Side-chain choices for a minibinder against a DUF1488 family protein

The surface this binder covers, on a DUF1488 family protein from Burkholderiales, is assembled from strands, loops and short stretches of helix. One part is a loop near the C-terminus that mixes nonpolar and charged side chains. Another, nearer the N-terminus, presents aromatic and polar groups. Everything said here about structures and binding outcomes comes from computation, not measurement.

The target sequence is: MTQAPFFHADSGAVRFWVPIDDKLVGCSISRETLHHRFRPGVQGDDPLETFNTYSSDIIAAVKRRVAQGSIEPVMLREYDLRQPGTT

The starting minibinder, 71 residues long, is: SERIFRELERAFRRFVRRYPGLAGELREAFDRFARNYREALEDEPEDHGSVAIAKAELESWLEYVVRRLLQ

Predicted structure:
Amino acid sequence: MTQAPFFHADSGAVRFWVPIDDKLVGCSISRETLHHRFRPGVQGDDPLETFNTYSSDIIAAVKRRVAQGSIEPVMLREYDLRQPGTT
Amino acid sequence: SERIFRELERAFRRFVRRYPGLAGELREAFDRFARNYREALEDEPEDHGSVAIAKAELESWLEYVVRRLLQ
């Protein structure tokens, strides 16, 4: 059963799921990673709003990680989002 | 750093008591989480060095795994 992306306050991360092949891959991206990559210098930014705005870039990063052999749970890091060709 | 993983093991043992019939599946999920968390901690220690955050991430992941197994 799939679930919409949501911000999990106790861990400080957005949880989300990416369909890859026949499987749904569980993922997370921390508030700090979202902030430093997409909202540097912004006070009070909303991690879920930021996730929704940049979701295609974030999903592409998950797909690259899985193509390189990562398995769920995929915990995205800032350098996963800085790869060339992220659009 | 090793303290985080000792605390994760304690949190796992507490969690699995709620679902004794799923212990094998939850052990596998925990081992996968711990491996991936160790990689994340090595790459971004400032973001992953909190015991409280690590435990919250683990419990959220295990709750998701339980829901998937029970559907």
């Amino acid at each position: 059963m799939t679930q919409a992306p949501f911000f999990h306050a106790d861990s400080g991360a957005v949880r989300f799921w990416v369909p890859i092949d026949d499987k749904l891959v569980g993922c997370s991206i921390s508030r700090e990673t979202l902030h430093h990559r997409f909202r540097p210098g912004v006070q009070g930014d909303d991690p879920l709003e930021t996730f929704n705005t940049y979701s295609s870039d974030i999903i592409a990063a998950v797909k690259r990680r899985v193509a390189q052999g990562s398995i769920e749970p995929v915990m995205l890091r800032e350098y996963d989002l800085r790869q060339p060709g992220t659009t | 750093s090793e303290r985080i993983f000792r605390e994760l093991e304690r949190a796992f043992r507490r969690f699995v008591r709620r679902y004794p019939g799923l212990a094998g599946e939850l052990r596998e999920a925990f081992d996968r989480f711990a491996r991936n968390y160790r990689e994340a901690l090595e790459d971004e220690p400032e973001d992953h060095g909190s015991v409280a955050i690590a435990k919250a991430e683990l419990e959220s992941w295990l709750e998701y795994v339980v829901r998937r197994l029970l559907q």

Binder helix 2 lies along the target loop running from I71 to R77. Helix 4 touches the same loop and also covers target H8, D10, S11, R15 and W17. Each round makes an edit to the template, meaning the best design so far, and is judged against it.

What happens with R32M, in helix 2 of the binder? Predicted binding stays about the same. The arginine rests against target I71, E72 and P73, while methionine keeps I71 and E72 but lets go of P73. Since methionine is neutral, the positive charge seems to offer little net benefit here, despite the nearby glutamate. The starting design remains the template.

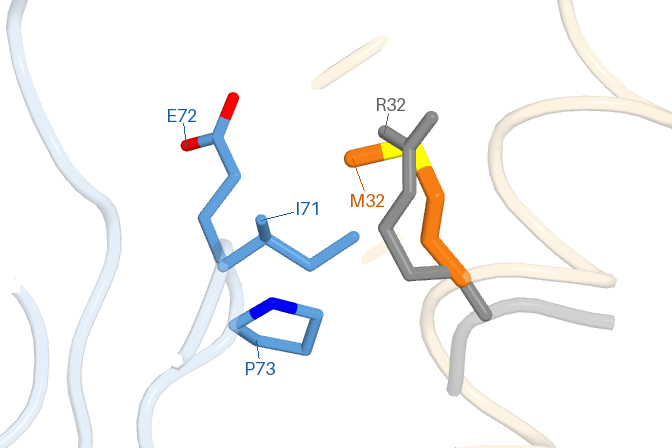
R32M beside target I71, E72 and P73, with the old side chain in gray, the new one in orange and the target's residues in blue. These views use one predicted model apiece and draw its polar contacts as dashes; the text goes by what most predictions agree on, which may be fewer bonds.

How does W61K, in helix 4, fare? It is predicted to bind worse. The binder's tryptophan lies against target E72 and P73, and with lysine there is no reliable bound arrangement. Aromatic faces often sit well on proline rings, and a thin, charged chain probably cannot replace that surface. The edit is dropped.

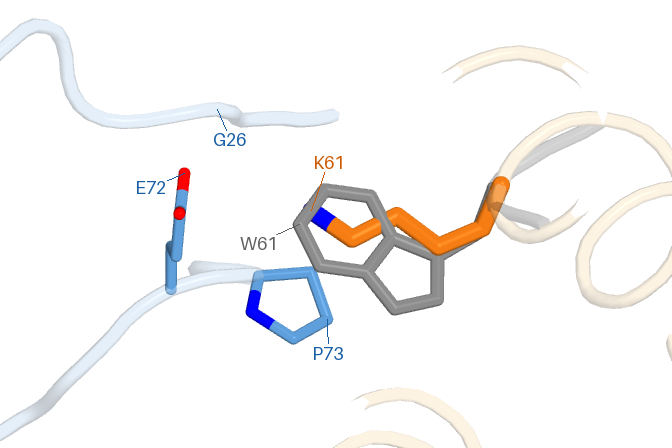
W61K, laid onto the earlier design's pose, with target G26, E72 and P73.

What if binder position 32 is cut back to a methyl group, with R32A? The result is a large predicted gain. Alanine only grazes target I71, E72 and P73, where arginine leans on them, and binder W61 picks up a contact with target G26. Given that the long methionine makes no real difference, a plausible reading is that a short side chain lets the binder settle better against the loop. Alanine also favors a helix. This design becomes the template.

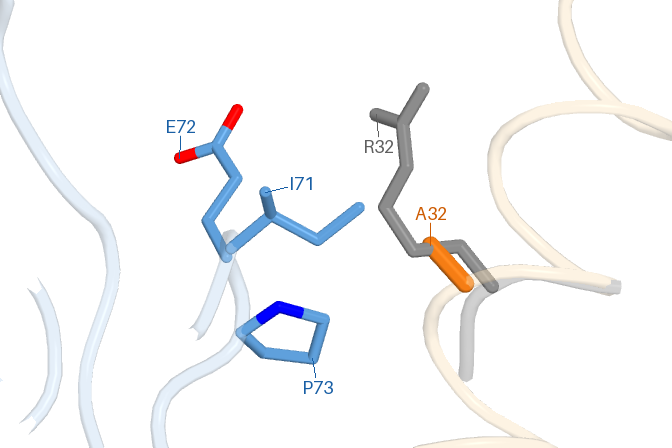
R32A with target I71, E72 and P73.

Where does W61Y, an exchange of aromatic rings, lead? The modelled interface deteriorates. In the template, the tryptophan spans target R15, G26, E72 and P73, whereas tyrosine reaches only E72 and P73. The smaller ring apparently covers too little of this patch, so W61 stays.

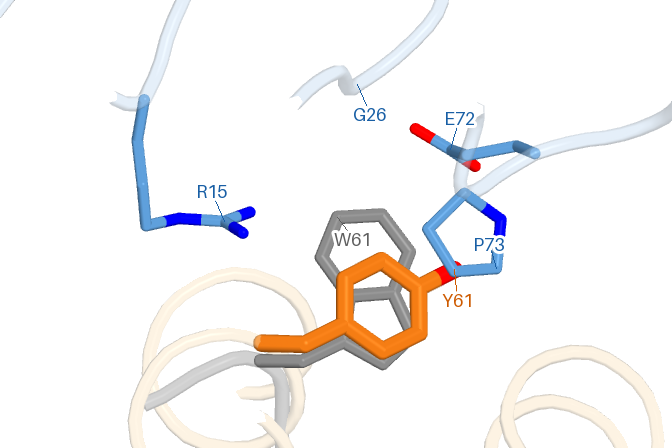
W61Y with target R15, G26, E72 and P73.

What comes of E44D, which shortens an acidic side chain in the binder loop after helix 2? The computed effect is roughly neutral. Glutamate lies along target R77 and hydrogen bonds to the backbone of target E78, while aspartate has no lasting hold on the target. Binder D47, however, gains a hydrogen bond to target S30, which may offset the loss. The template is unchanged.

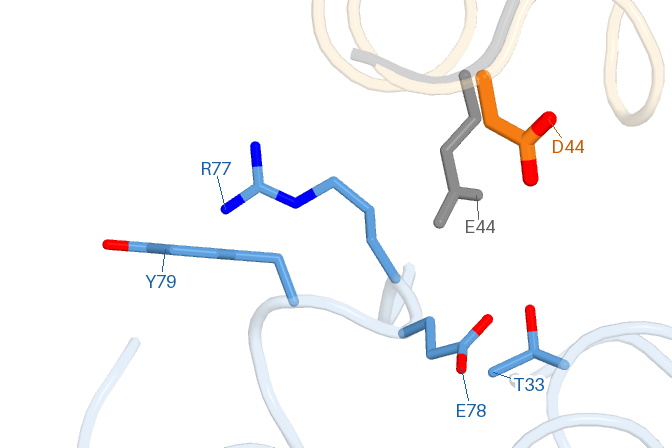
E44D with target T33, R77, E78 and Y79.

How does the binder respond to W61I? It suffers a large predicted loss. In place of tryptophan's contacts with target R15, G26, E72 and P73, there is no dependable placement on the target. Isoleucine is nonpolar but compact and branched, which suggests that hydrophobicity alone is insufficient here. The template keeps its tryptophan.

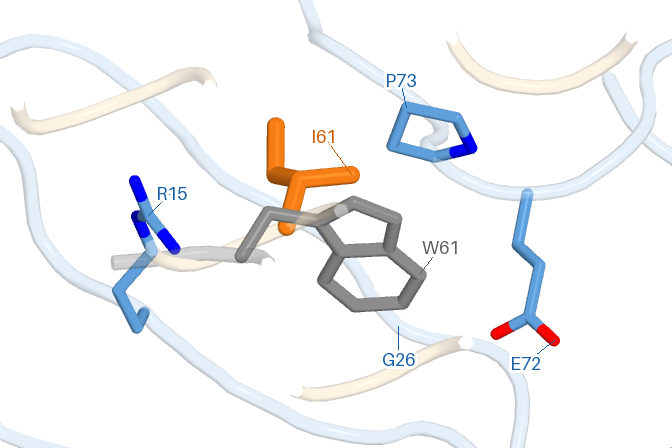
W61I with target R15, G26, E72 and P73.

What does F33M do in helix 2? This variant is predicted to bind far worse. The binder's phenylalanine sits on target P73 and M75, and the methionine variant cannot be placed with confidence. A flexible, unbranched chain may fill that space less firmly than a ring, though there are no new contacts to confirm it. F33 is retained.

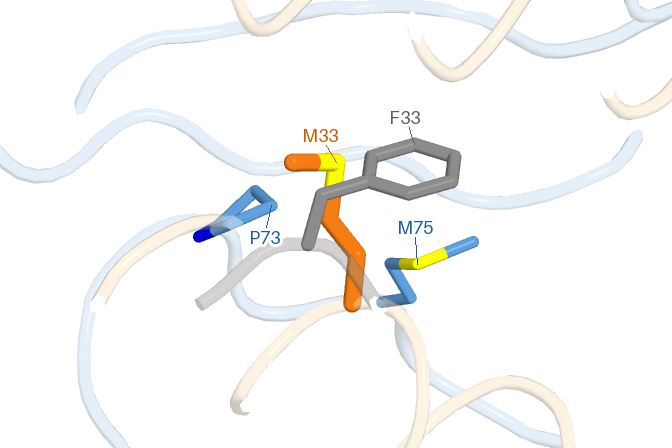
F33M with target P73 and M75.

And an acid at binder position 61, with W61E? The edit is computed to be strongly unfavorable. Glutamate forms a salt bridge with target R15 and still touches P73, but it loses G26 and brings a negative charge close to target E72. The salt bridge evidently does not pay for the missing ring and the likely repulsion, and the edit is set aside.

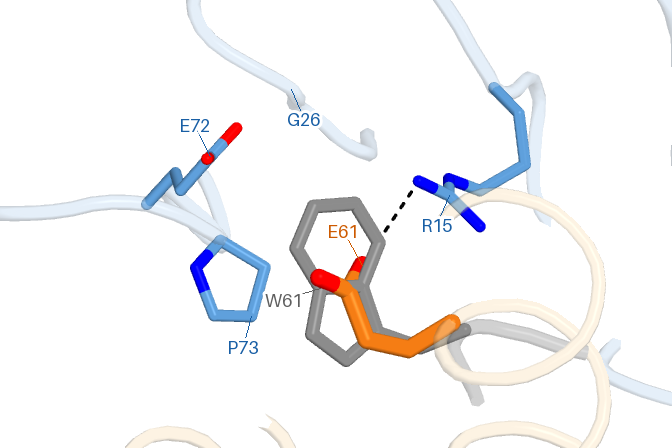
W61E with target R15, G26, E72 and P73.

What follows when S60A removes a hydroxyl from helix 4? The modelled interface improves. Serine touches target H8 and hydrogen bonds to target R15, while alanine rests against both. The gain comes even though binder W61 loses its contact with target G26. A surface hydrogen bond competes with water and can be worth little, so alanine's simple fit and helical preference may count for more. S60A joins R32A in the template.

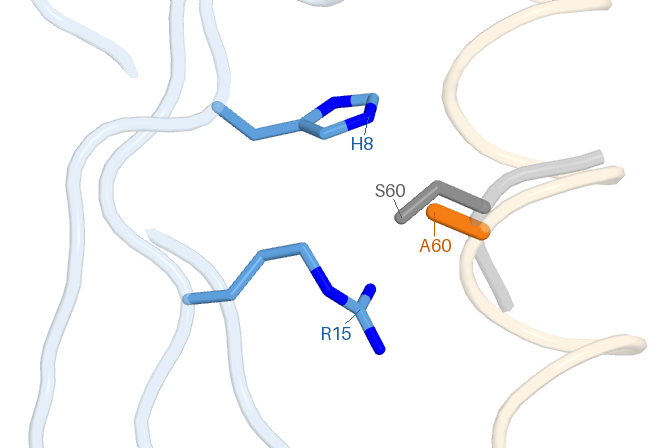
S60A with target H8 and R15.

How about D47I, in helix 3? This is a predicted gain. The binder's aspartate presses against target E32, putting like charges together, and isoleucine keeps the contact without the charge. Relief of repulsion is the likely reason, although binder A40 also shifts its contact from target R77 to M75. The edit is carried forward.

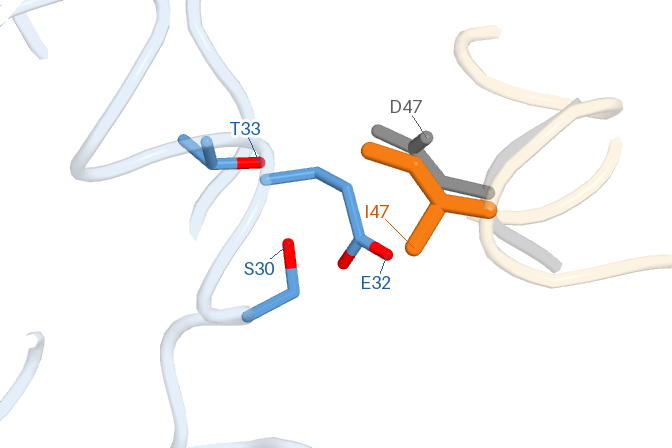
D47I with target S30, E32 and T33.

What does E44D do on this template? Here it is computed to be unfavorable. Aspartate again gives up glutamate's contact with target R77 and its hydrogen bond to the E78 backbone, but nothing is gained elsewhere. Binder position 47 is now isoleucine, whose side chain cannot hydrogen bond to target S30, and that may be why the same edit has a different outcome. E44 stays.

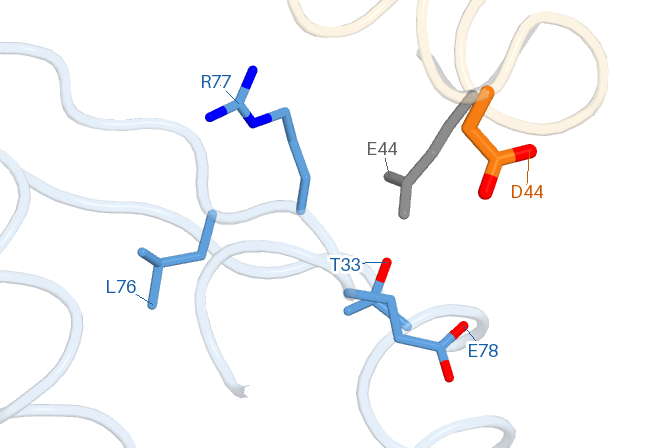
E44D with target T33, L76, R77 and E78.

What is the effect of F33D? The modelled interface deteriorates sharply. Where phenylalanine covers target P73 and M75, aspartate hardly reaches either. A short, charged group is costly to strip of water and probably gets little in return from these nonpolar neighbors. The edit is discarded.

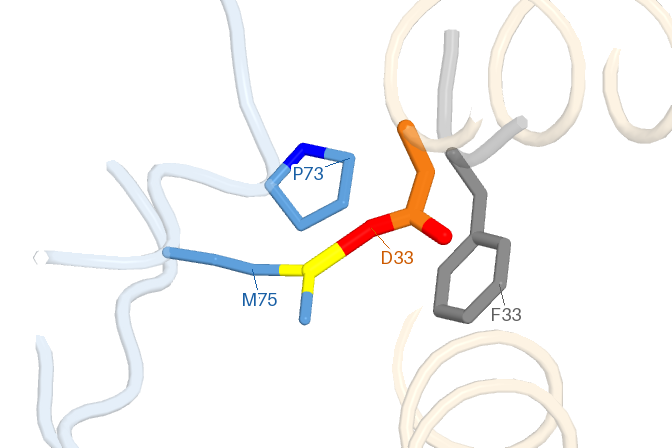
F33D with target P73 and M75.

And F33L, at the same binder position? Predicted binding is about level with the template. Leucine keeps target P73 but loses M75, and binder A40 loses M75 too, while binder Y64 and R67 gain contacts with target M1. Leucine's branched, nonpolar bulk may stand in for the ring better than methionine or aspartate can, or the distant contacts may compensate. The template keeps F33.

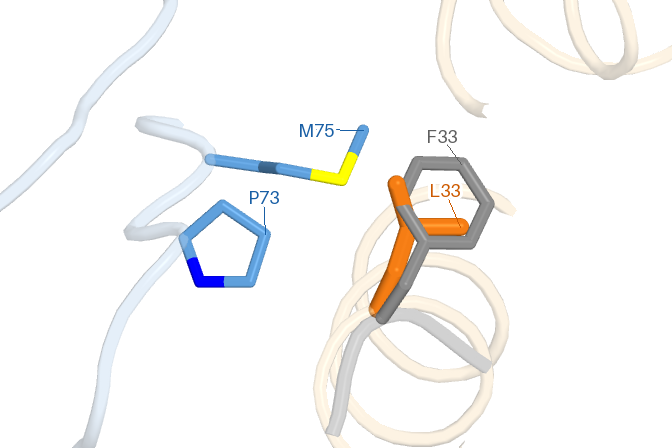
F33L with target P73 and M75.

What happens when D43E lengthens an acid in helix 2? There is no appreciable predicted change. Aspartate both touches target R77 and forms a salt bridge with it, whereas glutamate only touches it. Binder Q71 meanwhile gains a contact with target M1. This salt bridge appears dispensable, but with nothing gained overall, D43 remains.

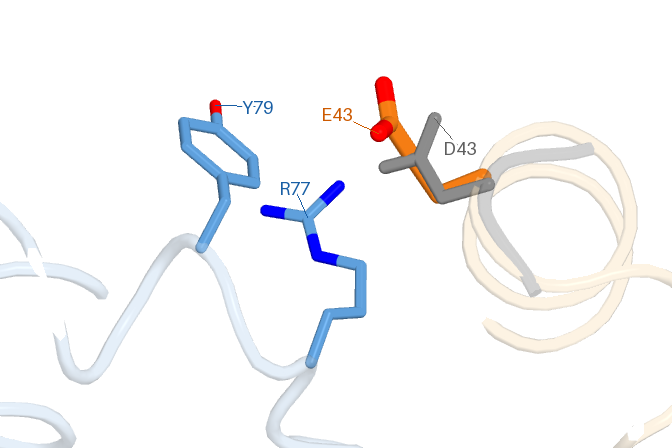
D43E with target R77 and Y79.

How does W61K fare with R32A, S60A and D47I in place? The predicted loss is large. Tryptophan rests on target E72 and P73, and lysine again leaves the binder without a trustworthy bound position. The gains elsewhere do not seem to reduce the need for the ring, and the edit is rejected.

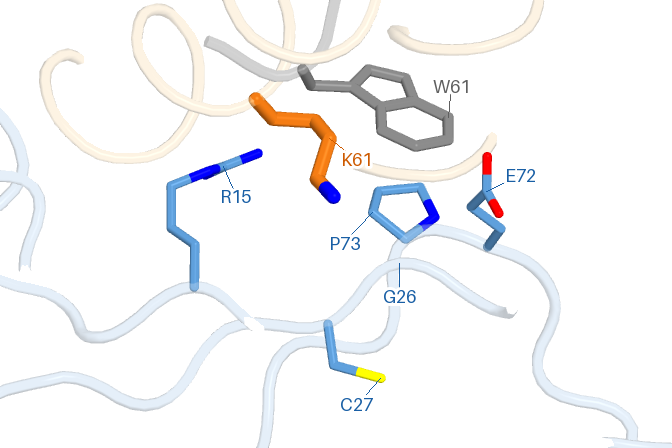
W61K with target R15, G26, C27, E72 and P73.

What about an aromatic side chain in the binder loop, with E44Y? The design is predicted to bind much worse. Tyrosine lies against target R77 and Y79 and removes the negative charge near target E78. Yet the hydrogen bond to the E78 backbone disappears, and binder N36 loses its contact with target M75. That hydrogen bond may matter more than the nearby like charge, and the bulky ring may also disturb the seating of helix 2. The template holds on to E44.

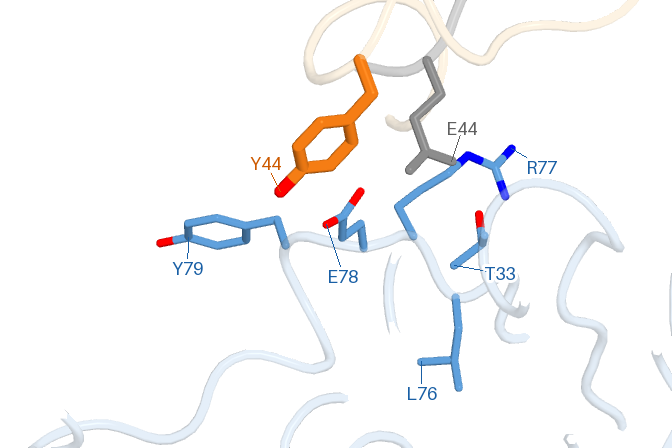
E44Y with target T33, L76, R77, E78 and Y79.

What does R17K do in helix 1? The modelled interface is essentially unaffected. Neither arginine nor lysine makes a persistent contact with the target, and the charge is conserved, so there is presumably little for the interface to register. R17 is kept.

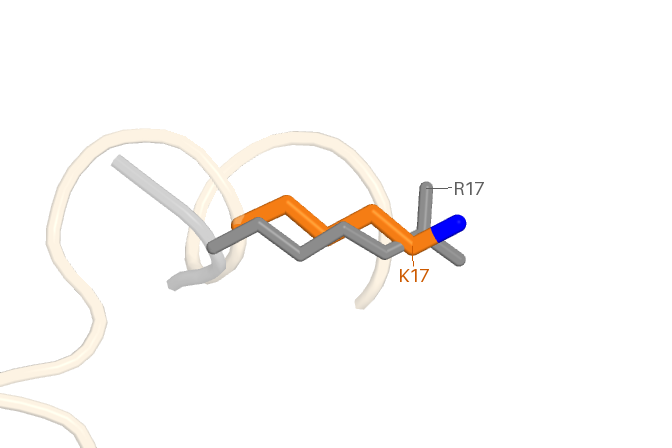
R17K, with no target residue close enough to be drawn.

Where does E57A, in helix 4, lead? It is computed to be favorable. Glutamate lies against target S11, which alanine only brushes. No new contact accounts for the gain. Possibly the binder benefits from a steadier helix, or from no longer holding a charged group against the target without a partner. E57A enters the template.

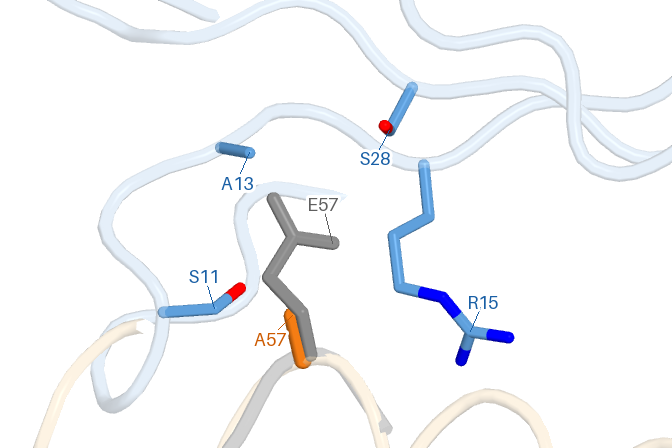
E57A with target S11, A13, R15 and S28.

What comes of reversing a charge in helix 4, with R68E? Predicted binding holds about steady. Arginine's salt bridge to target E72 is lost, and glutamate finds no stable contact. Elsewhere, binder W61 regains target G26 and binder Y64 hydrogen bonds to target W17. Either these make up the difference or the salt bridge contributes little. The edit is not adopted.

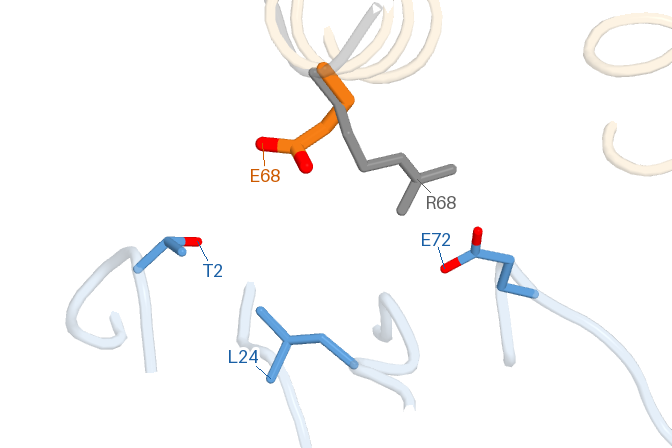
R68E with target T2, L24 and E72.

The best design of the series carries R32A/D47I/E57A/S60A. Its modelled interface is confident, and it is predicted to bind far better than the start. Its sequence is: SERIFRELERAFRRFVRRYPGLAGELREAFDAFARNYREALEDEPEIHGSVAIAKAALEAWLEYVVRRLLQ

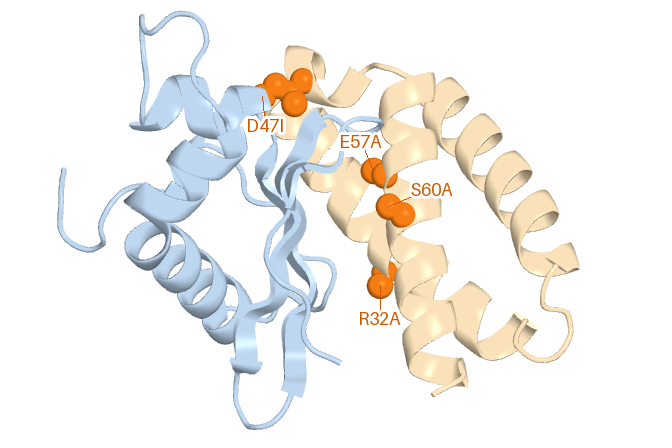
The whole final complex, with the target in pale blue, the binder in pale orange and the side chains that differ from the start as orange spheres.

So what does this target want from a binder? The predictions favor broad nonpolar side chains against its loop around P73 and M75. At binder position 61 that means tryptophan, which outranks tyrosine, isoleucine, lysine and glutamate. At position 33 it means phenylalanine or leucine, with methionine and aspartate to be avoided. At position 44 the predictions favor glutamate, which reaches the backbone of target E78. Tyrosine is strongly disfavored there, and aspartate is tolerated only in the earlier template that still has D47. Binder N36, Y37 and Y64 also line the interface, but no round tests them.

Around these anchors, the predictions favor alanine at binder positions 32, 57 and 60, and a nonpolar isoleucine in place of an acid at position 47, opposite target E32. The salt bridges from binder D43 and R68 can each be lost with little computed effect. Overall, the modelled interface does best when the large nonpolar anchors and the backbone hydrogen bond are preserved, the neighboring helix positions are small, and no acid is pressed against target E32.